# A nanobody against a grass NAM-associated domain

This site posed the problem of covering greasy side chains that lie among polar and charged ones on a mostly helical surface. Methionine, isoleucine and tyrosine are mixed with glutamine, aspartate and lysine, and burying each has a different cost. The target was the No apical meristem-associated C-terminal domain-containing protein of Dichanthelium oligosanthes, possibly just one domain of it. All structures and binding effects here came from computation, not experiment.

Target sequence: MKVSDEWRQDFQRKIELKEKAVQQVDREYALRERDMDYKIMMTNTDNLNPAQRQYIMMQQTEILRKFGINDRPS

Starting nanobody (VHH): QVQLQESGGGLVAAGGSLRLSCAASGNVSSINLMGWYRQAPGKERELVASISSRGFTNYADSVKGRFTISRDNAKNTVYLAMASLKPEDTAVYYCAAALDLESVLAFLGGNGGPYWGQGTQVTVSS

Predicted structure:
């Protein structure tokens, strides 16, 4: 049986569906990271214990560095 | 949606060393904090050590300088190297993980989880 255009179209469709599934997973990770980053930047540290406060402050520093906002000479 | 498996517990003489391992599986890219709690008989569970996805570590005062937490990102595994072990370190050691910020803060505040391993017994003989 000769390979038909239907076989080629089906193969191409399966490849495209796989690519879109990978893109969706990547997009979901990016959204979760941004949501986490926003919550970290909005966290009030007044009621935190020392370990919690250090965690938040270190994460805030890394988030600012990631976006180039806290570019100060040291 | 995260599974944790501890290993490496056992019986060791005082002054000895052990290394605990905690392998994570499932949705491991979402883990923001992992660490170890322990519970001795008749006592409340206590935070021993934690490590964040970015490498920030925290230790209980009672283990500082003797225990070291580390991670291998390629294996999704966290280790607790325990040195200079004392009988007071005898406990069931539980691996725990937190994914979201509220759980991370609870973890660092002494209310770890929500993901737990089965526990591994560490017994330090005098």
């Amino acid at each position: 049986m000769k390979v038909s255009d239907e076989w080629r179209q089906d193969f191409q469709r399966k490849i495209e569906l796989k690519e879109k599934a990978v893109q969706q997973v990547d997009r979901e990770y990016a959204l979760r990271e941004r949501d986490m980053d926003y919550k970290i930047m909005m966290t009030n540290t007044d009621n935190l214990n020392p370990a919690q406060r250090q965690y938040i402050m270190m994460q805030q520093t890394e988030i600012l560095r990631k976006f180039g906002i806290n570019d100060r000479p040291s | 949606q995260v599974q944790l498996q501890e290993s490496g517990g056992g019986l060791v003489a005082a002054g000895g060393s052990l290394r605990l391992s905690c392998a994570a599986s499932g949705n491991v890219s979402s883990i923001n904090l992992m660490g170890w709690y322990r519970q001795a008989p008749g006592k409340e569970r206590e935070l021993v050590a934690s490590i964040s996805s970015r490498g920030f570590t925290n230790y209980a005062d009672s283990v500082k300088g003797r225990f070291t937490i580390s991670r291998d990102n390629a294996k999704n595994t966290v280790y607790l190297a325990m040195a200079s072990l004392k009988p007071e370190d005898t406990a069931v050691y539980y691996c725990a993980a937190a994914l979201d910020l509220e759980s991370v803060l609870a973890f660092l505040g002494g209310n770890g989880g929500p993901y737990w391993g089965q526990g591994t017994q560490v017994t330090v003989s005098s």

Residues are numbered sequentially along each chain, without an antibody numbering scheme. Each step made a replacement in the working design, the best nanobody up to that point, and was compared with it.

## CDR3 and the target helices

In simulations of the complex, the p.Leu108Ser variant was predicted to bind far less favorably than the working design. Binder Leu108 had rested against target Gln52 and Tyr55, with its backbone hydrogen-bonded to Asn49. The serine variant had no reliable placement on the target. Serine offers the same backbone groups, so the missing nonpolar side chain was the likely cause.

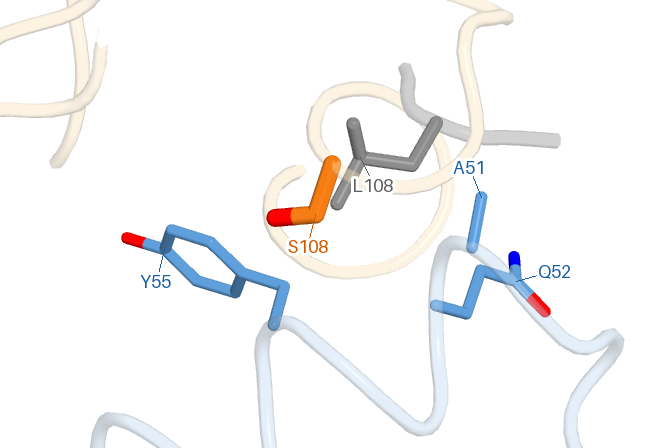
p.Leu108Ser beside target Ala51, Gln52 and Tyr55, with the old side chain gray, the new one orange and target residues blue. Only one of the repeated predictions is pictured each time, with dashes for its possible hydrogen bonds; only those that persist from model to model count as bonds in the text.

As a result of p.Leu101Gly, predicted affinity dropped sharply. Binder Leu101 had nestled among target Met36, Lys39 and Ile40, and with glycine the complex could not be modelled with confidence. Leucine plausibly suited this patch because even lysine presents a hydrocarbon stem.

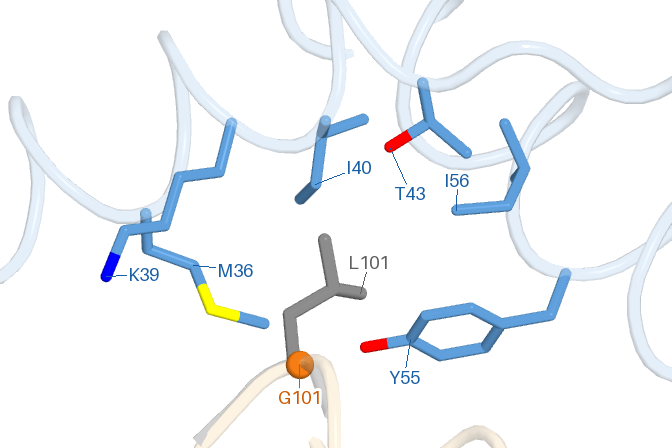
p.Leu101Gly laid onto the earlier design's pose, near target Met36, Lys39 and Ile40.

## CDR1 and CDR2

With p.Ser29Tyr introduced, computed affinity held roughly steady. Binder Ser29 had hydrogen-bonded to the target's own Tyr29, whereas the new ring lay against that tyrosine and target Arg32. The exchange seemed about even, and serine stayed.

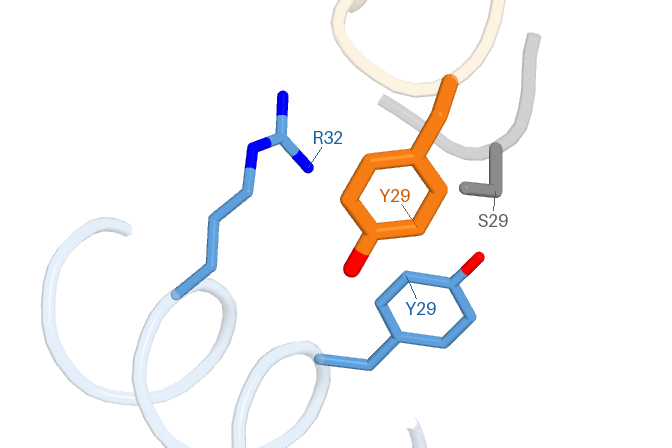
p.Ser29Tyr with target Tyr29 and Arg32.

For p.Arg54Gly, the model expected binding to rise. Binder Arg54, in CDR2, had leaned on target Glu62 but also brought its positive charge close to target Lys66. Glycine made no lasting contact. Relief of that repulsion may have outweighed the lost packing, although added backbone freedom could also have helped. This variant became the working design.

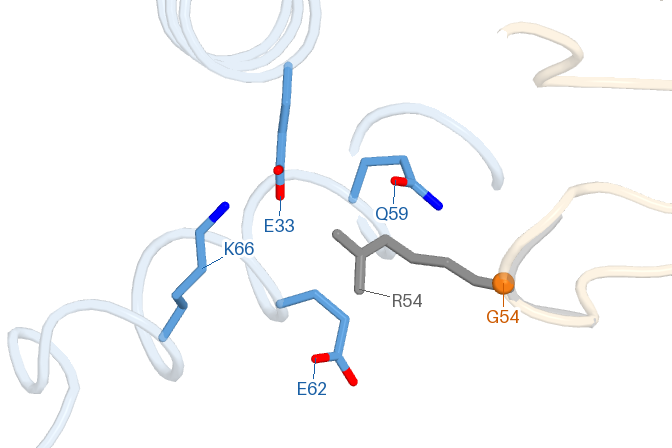
p.Arg54Gly near target Gln59, Glu62 and Lys66.

The next replacement was p.Phe56Ser, and predicted binding worsened greatly. Binder Phe56 had covered target Gln54, Tyr55 and Met58, while the serine variant found no dependable pose. A small hydroxyl side chain probably could not shield this broad patch from water.

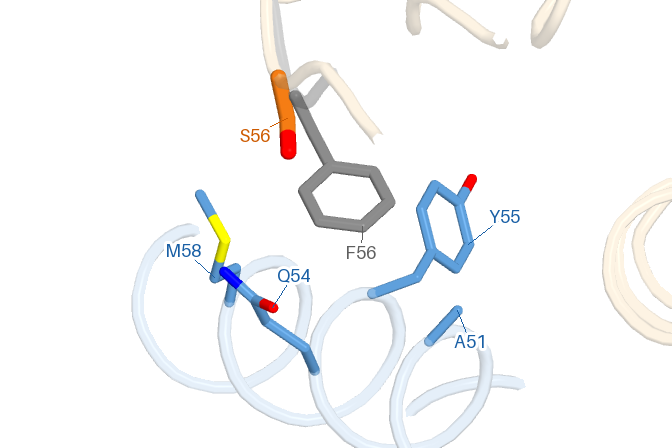
p.Phe56Ser laid onto the earlier design's pose, near target Gln54, Tyr55 and Met58.

The modelled interaction was essentially unaffected by p.Ser29Thr. The binder's serine had hydrogen-bonded to target Tyr29, but threonine kept no consistent contact. That bond therefore seemed to be worth little, as is common where water can take its place.

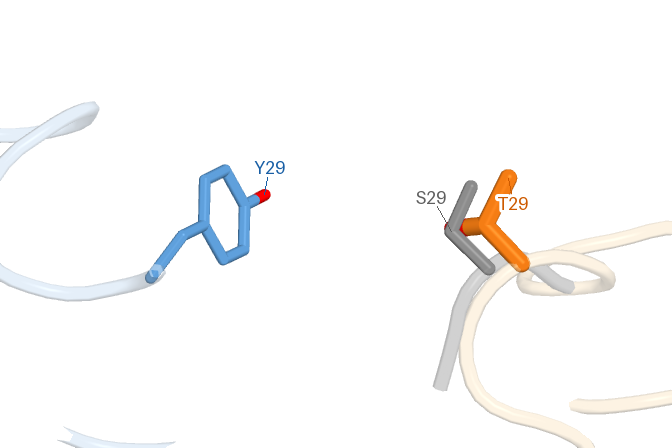
p.Ser29Thr beside target Tyr29.

## CDR3 at target Gln52 and Tyr55

The p.Leu105Ile variant was predicted to bind less favorably than the working design. Binder Leu105 had pressed against target Gln52 and Ile56 and made a backbone hydrogen bond to Gln52. Isoleucine preserved the bond and the packing on Gln52 but lost Ile56. The two isomers branch at different carbons, which suggested that shape mattered here beyond hydrophobicity.

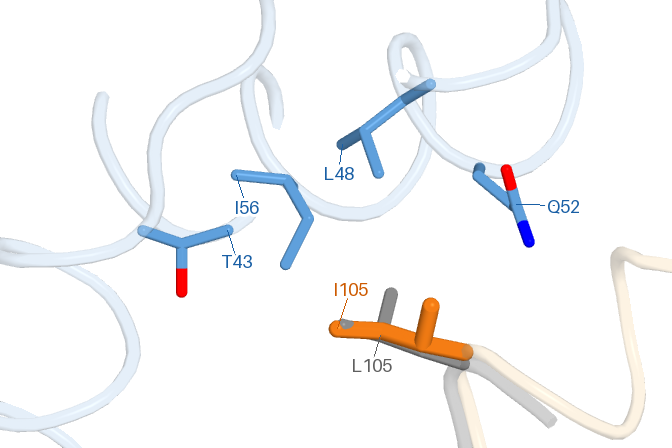
p.Leu105Ile among target Thr43, Leu48, Gln52 and Ile56.

With p.Val104Gly, predicted affinity decreased steeply. Binder Val104 had sat against target Tyr55, which glycine only grazed. Other contacts shifted too: binder Asn32 gained a hydrogen bond to Tyr55, Leu105 reached target Leu48, and Leu101 traded target Met36 for Ile56. These gains evidently did not compensate, perhaps because valine both covered the ring and steadied the loop.

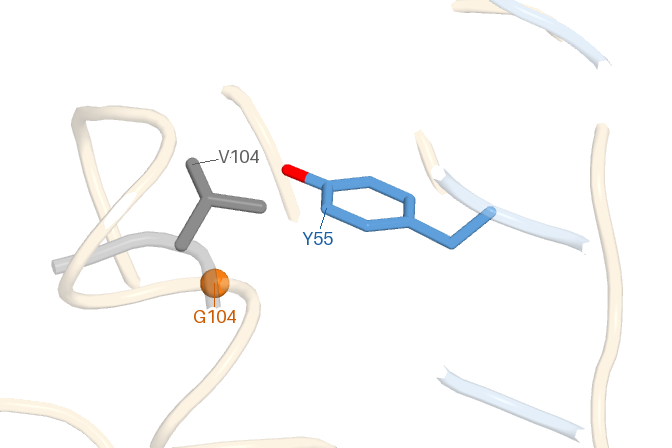
p.Val104Gly beside target Tyr55.

## CDR2 along target Ala51 to Met58

Once p.Phe56Leu was introduced, computed affinity stayed about level. Like the binder's phenylalanine, leucine packed against target Gln54, Tyr55 and Met58. Taken with the serine result, this implied that the position needed nonpolar bulk but not necessarily an aromatic ring. The working design kept phenylalanine.

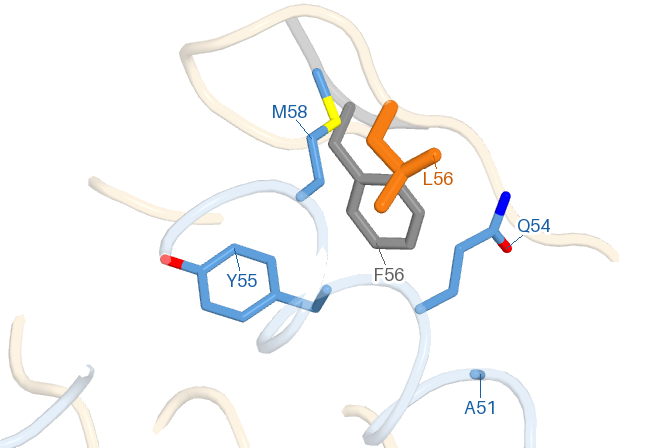
p.Phe56Leu against target Ala51, Gln54, Tyr55 and Met58.

For p.Asn58Ile, binding was expected to fall. Binder Asn58 had only brushed target Ala51, and isoleucine made fuller contact with it. The contacts alone did not explain the decline.

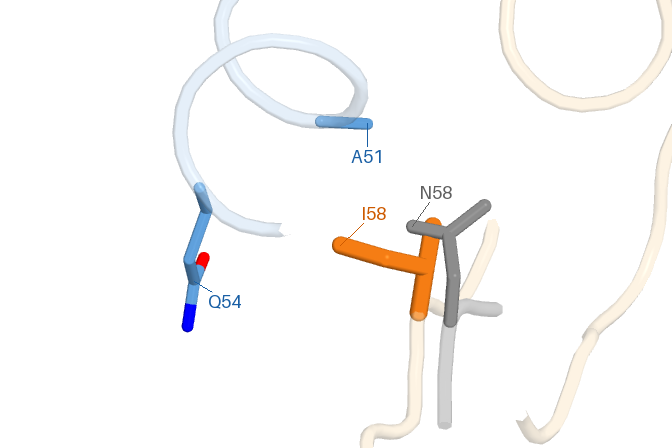
p.Asn58Ile near target Ala51 and Gln54.

## CDR1 and CDR3 toward target Met36

Next came p.Leu99Phe, for which predicted binding worsened. Neither leucine nor phenylalanine at this CDR3 position held a stable contact with the target. Any explanation would be indirect, such as the larger ring disturbing the binder's own loop.

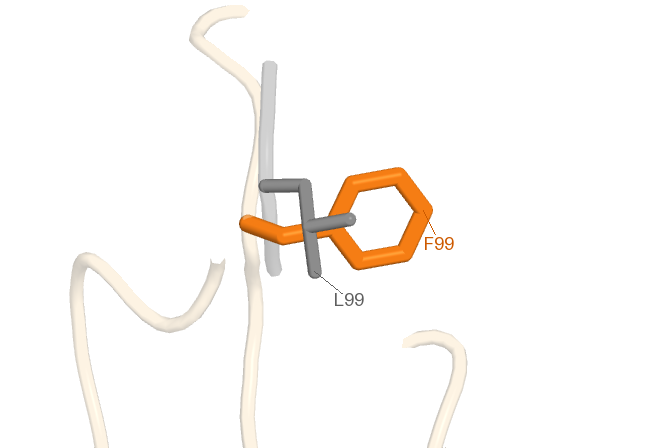
p.Leu99Phe, with no target residue close enough to be drawn.

The computed interaction changed little with p.Asn32Ile. In the working design, binder Asn32 lay just within reach of target Met36 and Tyr55. Isoleucine settled against Met36, but binder Ser52 lost its packing on Tyr55. Gain and loss may have cancelled, and asparagine was retained.

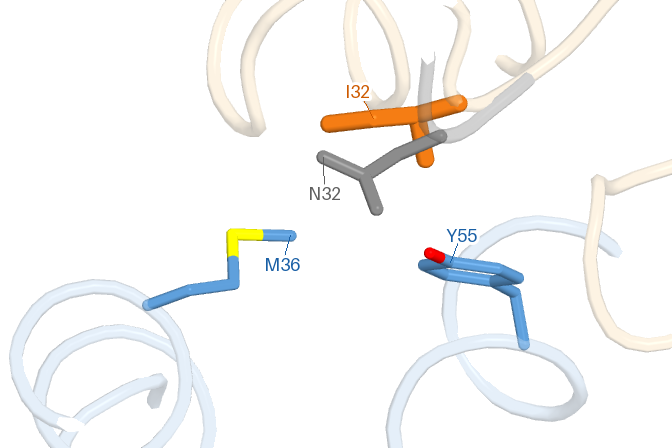
p.Asn32Ile with target Met36 and Tyr55.

In simulations, the p.Leu101Arg variant was predicted to bind much less favorably. The binder leucine's contacts with target Met36, Lys39 and Ile40 gave way to a complex with no trustworthy arrangement. Arginine would put a positive charge on a greasy patch beside a lysine. Together with the glycine result, this suggested a need for a side chain both substantial and nonpolar.

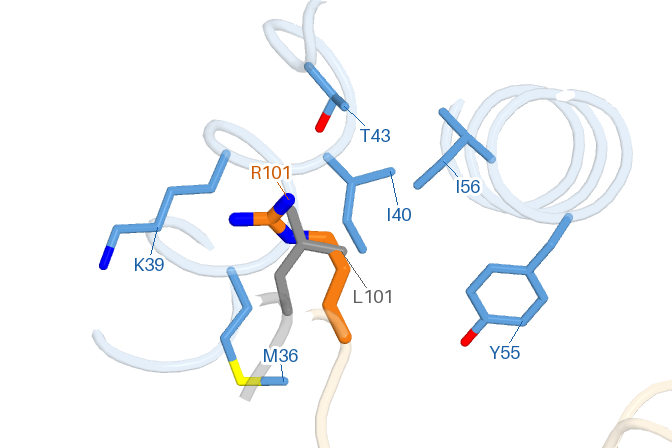
p.Leu101Arg near target Met36, Lys39, Ile40 and Thr43.

## CDR3 near target Leu48 and Asn49

As a result of p.Gly109Arg, predicted affinity decreased greatly. Binder Gly109 had skimmed target Asn49 and Gln52, and the arginine variant could not be placed reliably. There may have been no room for a long side chain, or the loop may have needed a backbone conformation that favors glycine.

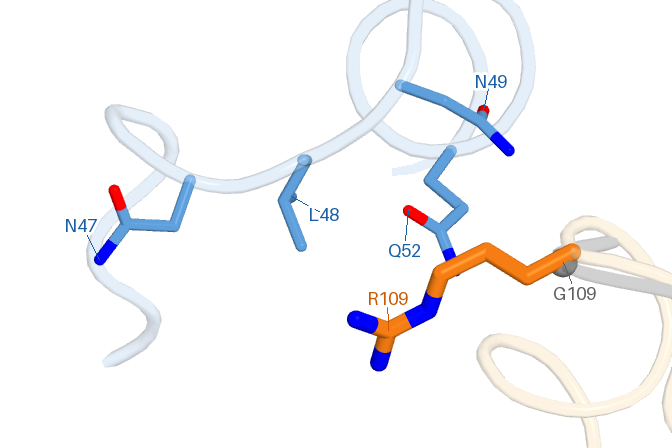
p.Gly109Arg laid onto the earlier design's pose, near target Asn47, Leu48, Asn49 and Gln52.

With p.Leu105Phe introduced, modelled affinity fell a long way. Phenylalanine kept the binder leucine's backbone bond to target Gln52 and its packing on Gln52 and Ile56, and also reached Thr43 and Leu48. The wider contact did not account for the loss, though the rigid ring may have crowded the space. As with isoleucine, the result pointed to a pocket selective for shape.

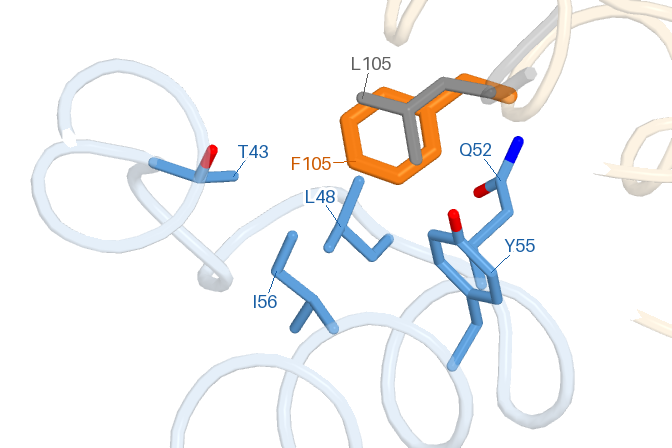
p.Leu105Phe among target Thr43, Leu48, Gln52, Tyr55 and Ile56.

## CDR1 and CDR3 at target Asp26 to Tyr55

For p.Ser29Arg, the model expected stronger binding. In place of the binder serine's hydrogen bond to target Tyr29, arginine lay along that ring and formed a salt bridge with target Asp26. Tyrosine at this position had also packed on the ring without benefit, so the charge pair was the likelier source of the gain. The replacement joined p.Arg54Gly in the working design.

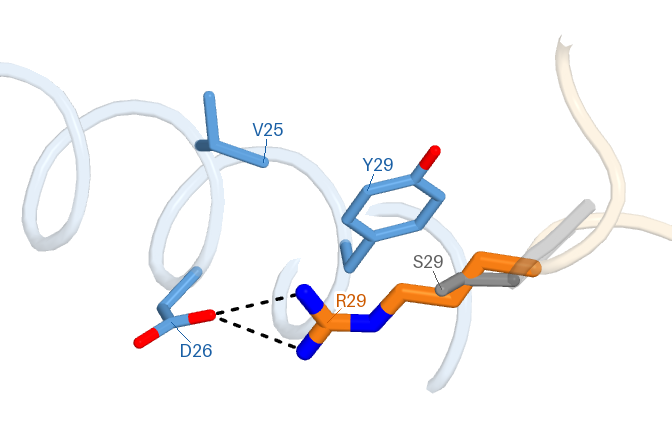
p.Ser29Arg with target Val25, Asp26 and Tyr29.

The following step was p.Val104Met, and predicted binding declined. Methionine packed on target Tyr55 as the binder's valine had, but binder Ser52 lost contact with that ring. The longer, more flexible side chain may have altered the fit around the tyrosine. With glycine also unfavorable, a compact nonpolar group appeared to suit this position.

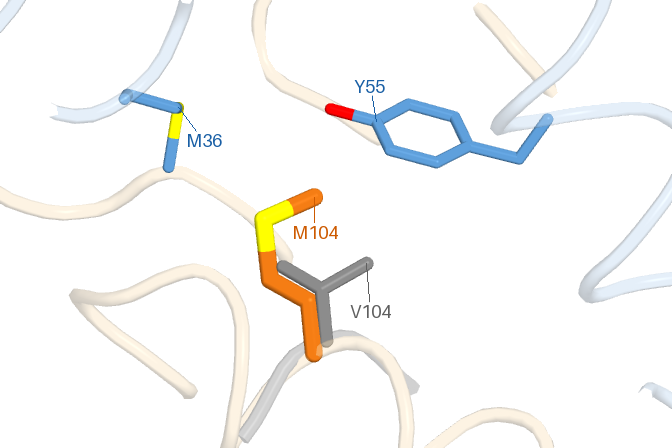
p.Val104Met near target Met36 and Tyr55.

The modelled interaction was largely unaffected by p.Leu99Val. Binder Leu99 by now lightly touched target Met36, while valine had no persistent contact. The position apparently contributed little directly, tolerating a smaller side chain better than a larger one. Leucine remained.

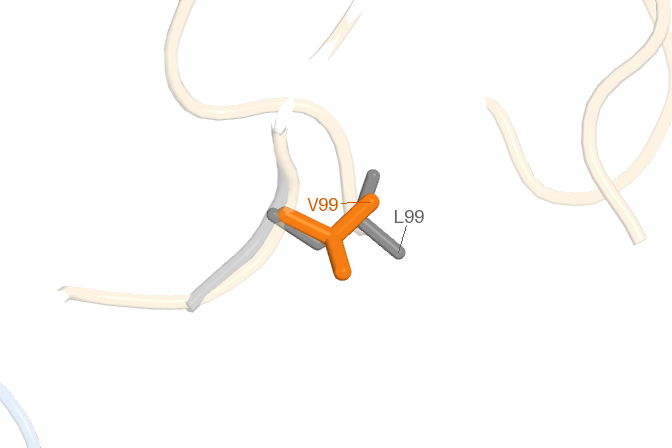
p.Leu99Val, with no target residue near enough to be shown.

The p.Arg29Gly variant was computed to bind less favorably than the working design. Glycine gave up the binder arginine's salt bridge to target Asp26 and its packing on Tyr29, and binder Asn27 lost its hydrogen bond to that tyrosine. This was consistent with arginine helping to hold CDR1 against the helix, and it was kept.

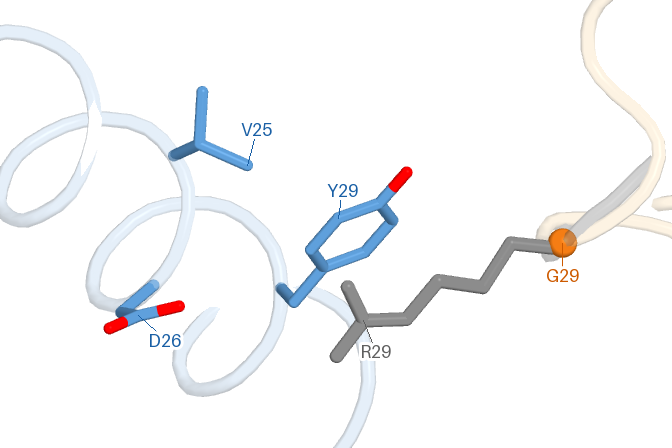
p.Arg29Gly beside target Val25, Asp26 and Tyr29.

## The whole interface

The best design overall was p.Ser29Arg+p.Arg54Gly. It was predicted to bind far better than the starting nanobody, with moderate confidence in the modelled interface.

Final sequence: QVQLQESGGGLVAAGGSLRLSCAASGNVRSINLMGWYRQAPGKERELVASISSGGFTNYADSVKGRFTISRDNAKNTVYLAMASLKPEDTAVYYCAAALDLESVLAFLGGNGGPYWGQGTQVTVSS

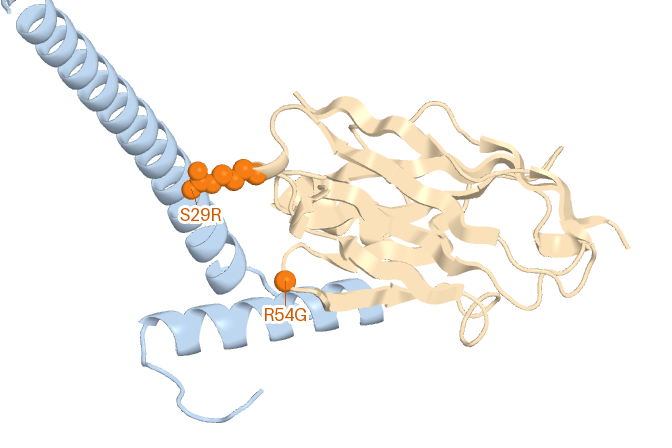
The final complex, with the target pale blue, the binder pale orange and the side chains that differ from the start as orange spheres.

## What the target wants from a binder

The predictions favored a closely fitted nonpolar core supplied mainly by CDR3. Binder Leu101 covered target Met36, Lys39 and Ile40, and compact Val104 met Tyr55. Leu105 fitted against Gln52 and Ile56, and Leu108 against Ala51, Gln52 and Tyr55, their backbones hydrogen-bonding to Gln52 and Asn49 respectively. Binder position 56 needed a sizeable hydrophobic side chain, phenylalanine or leucine, over target Gln54, Tyr55 and Met58.

Outside that core, the predictions favored attention to local charge: arginine at binder position 29 to pair with target Asp26, and glycine instead of arginine at 54, near target Lys66. They argued against small or polar substitutes in the core, positive charge at binder 101 or 109, extra bulk at 99, 104 or 105, and isoleucine at 58 or 105. Touching more of the target was not by itself enough to improve predicted binding.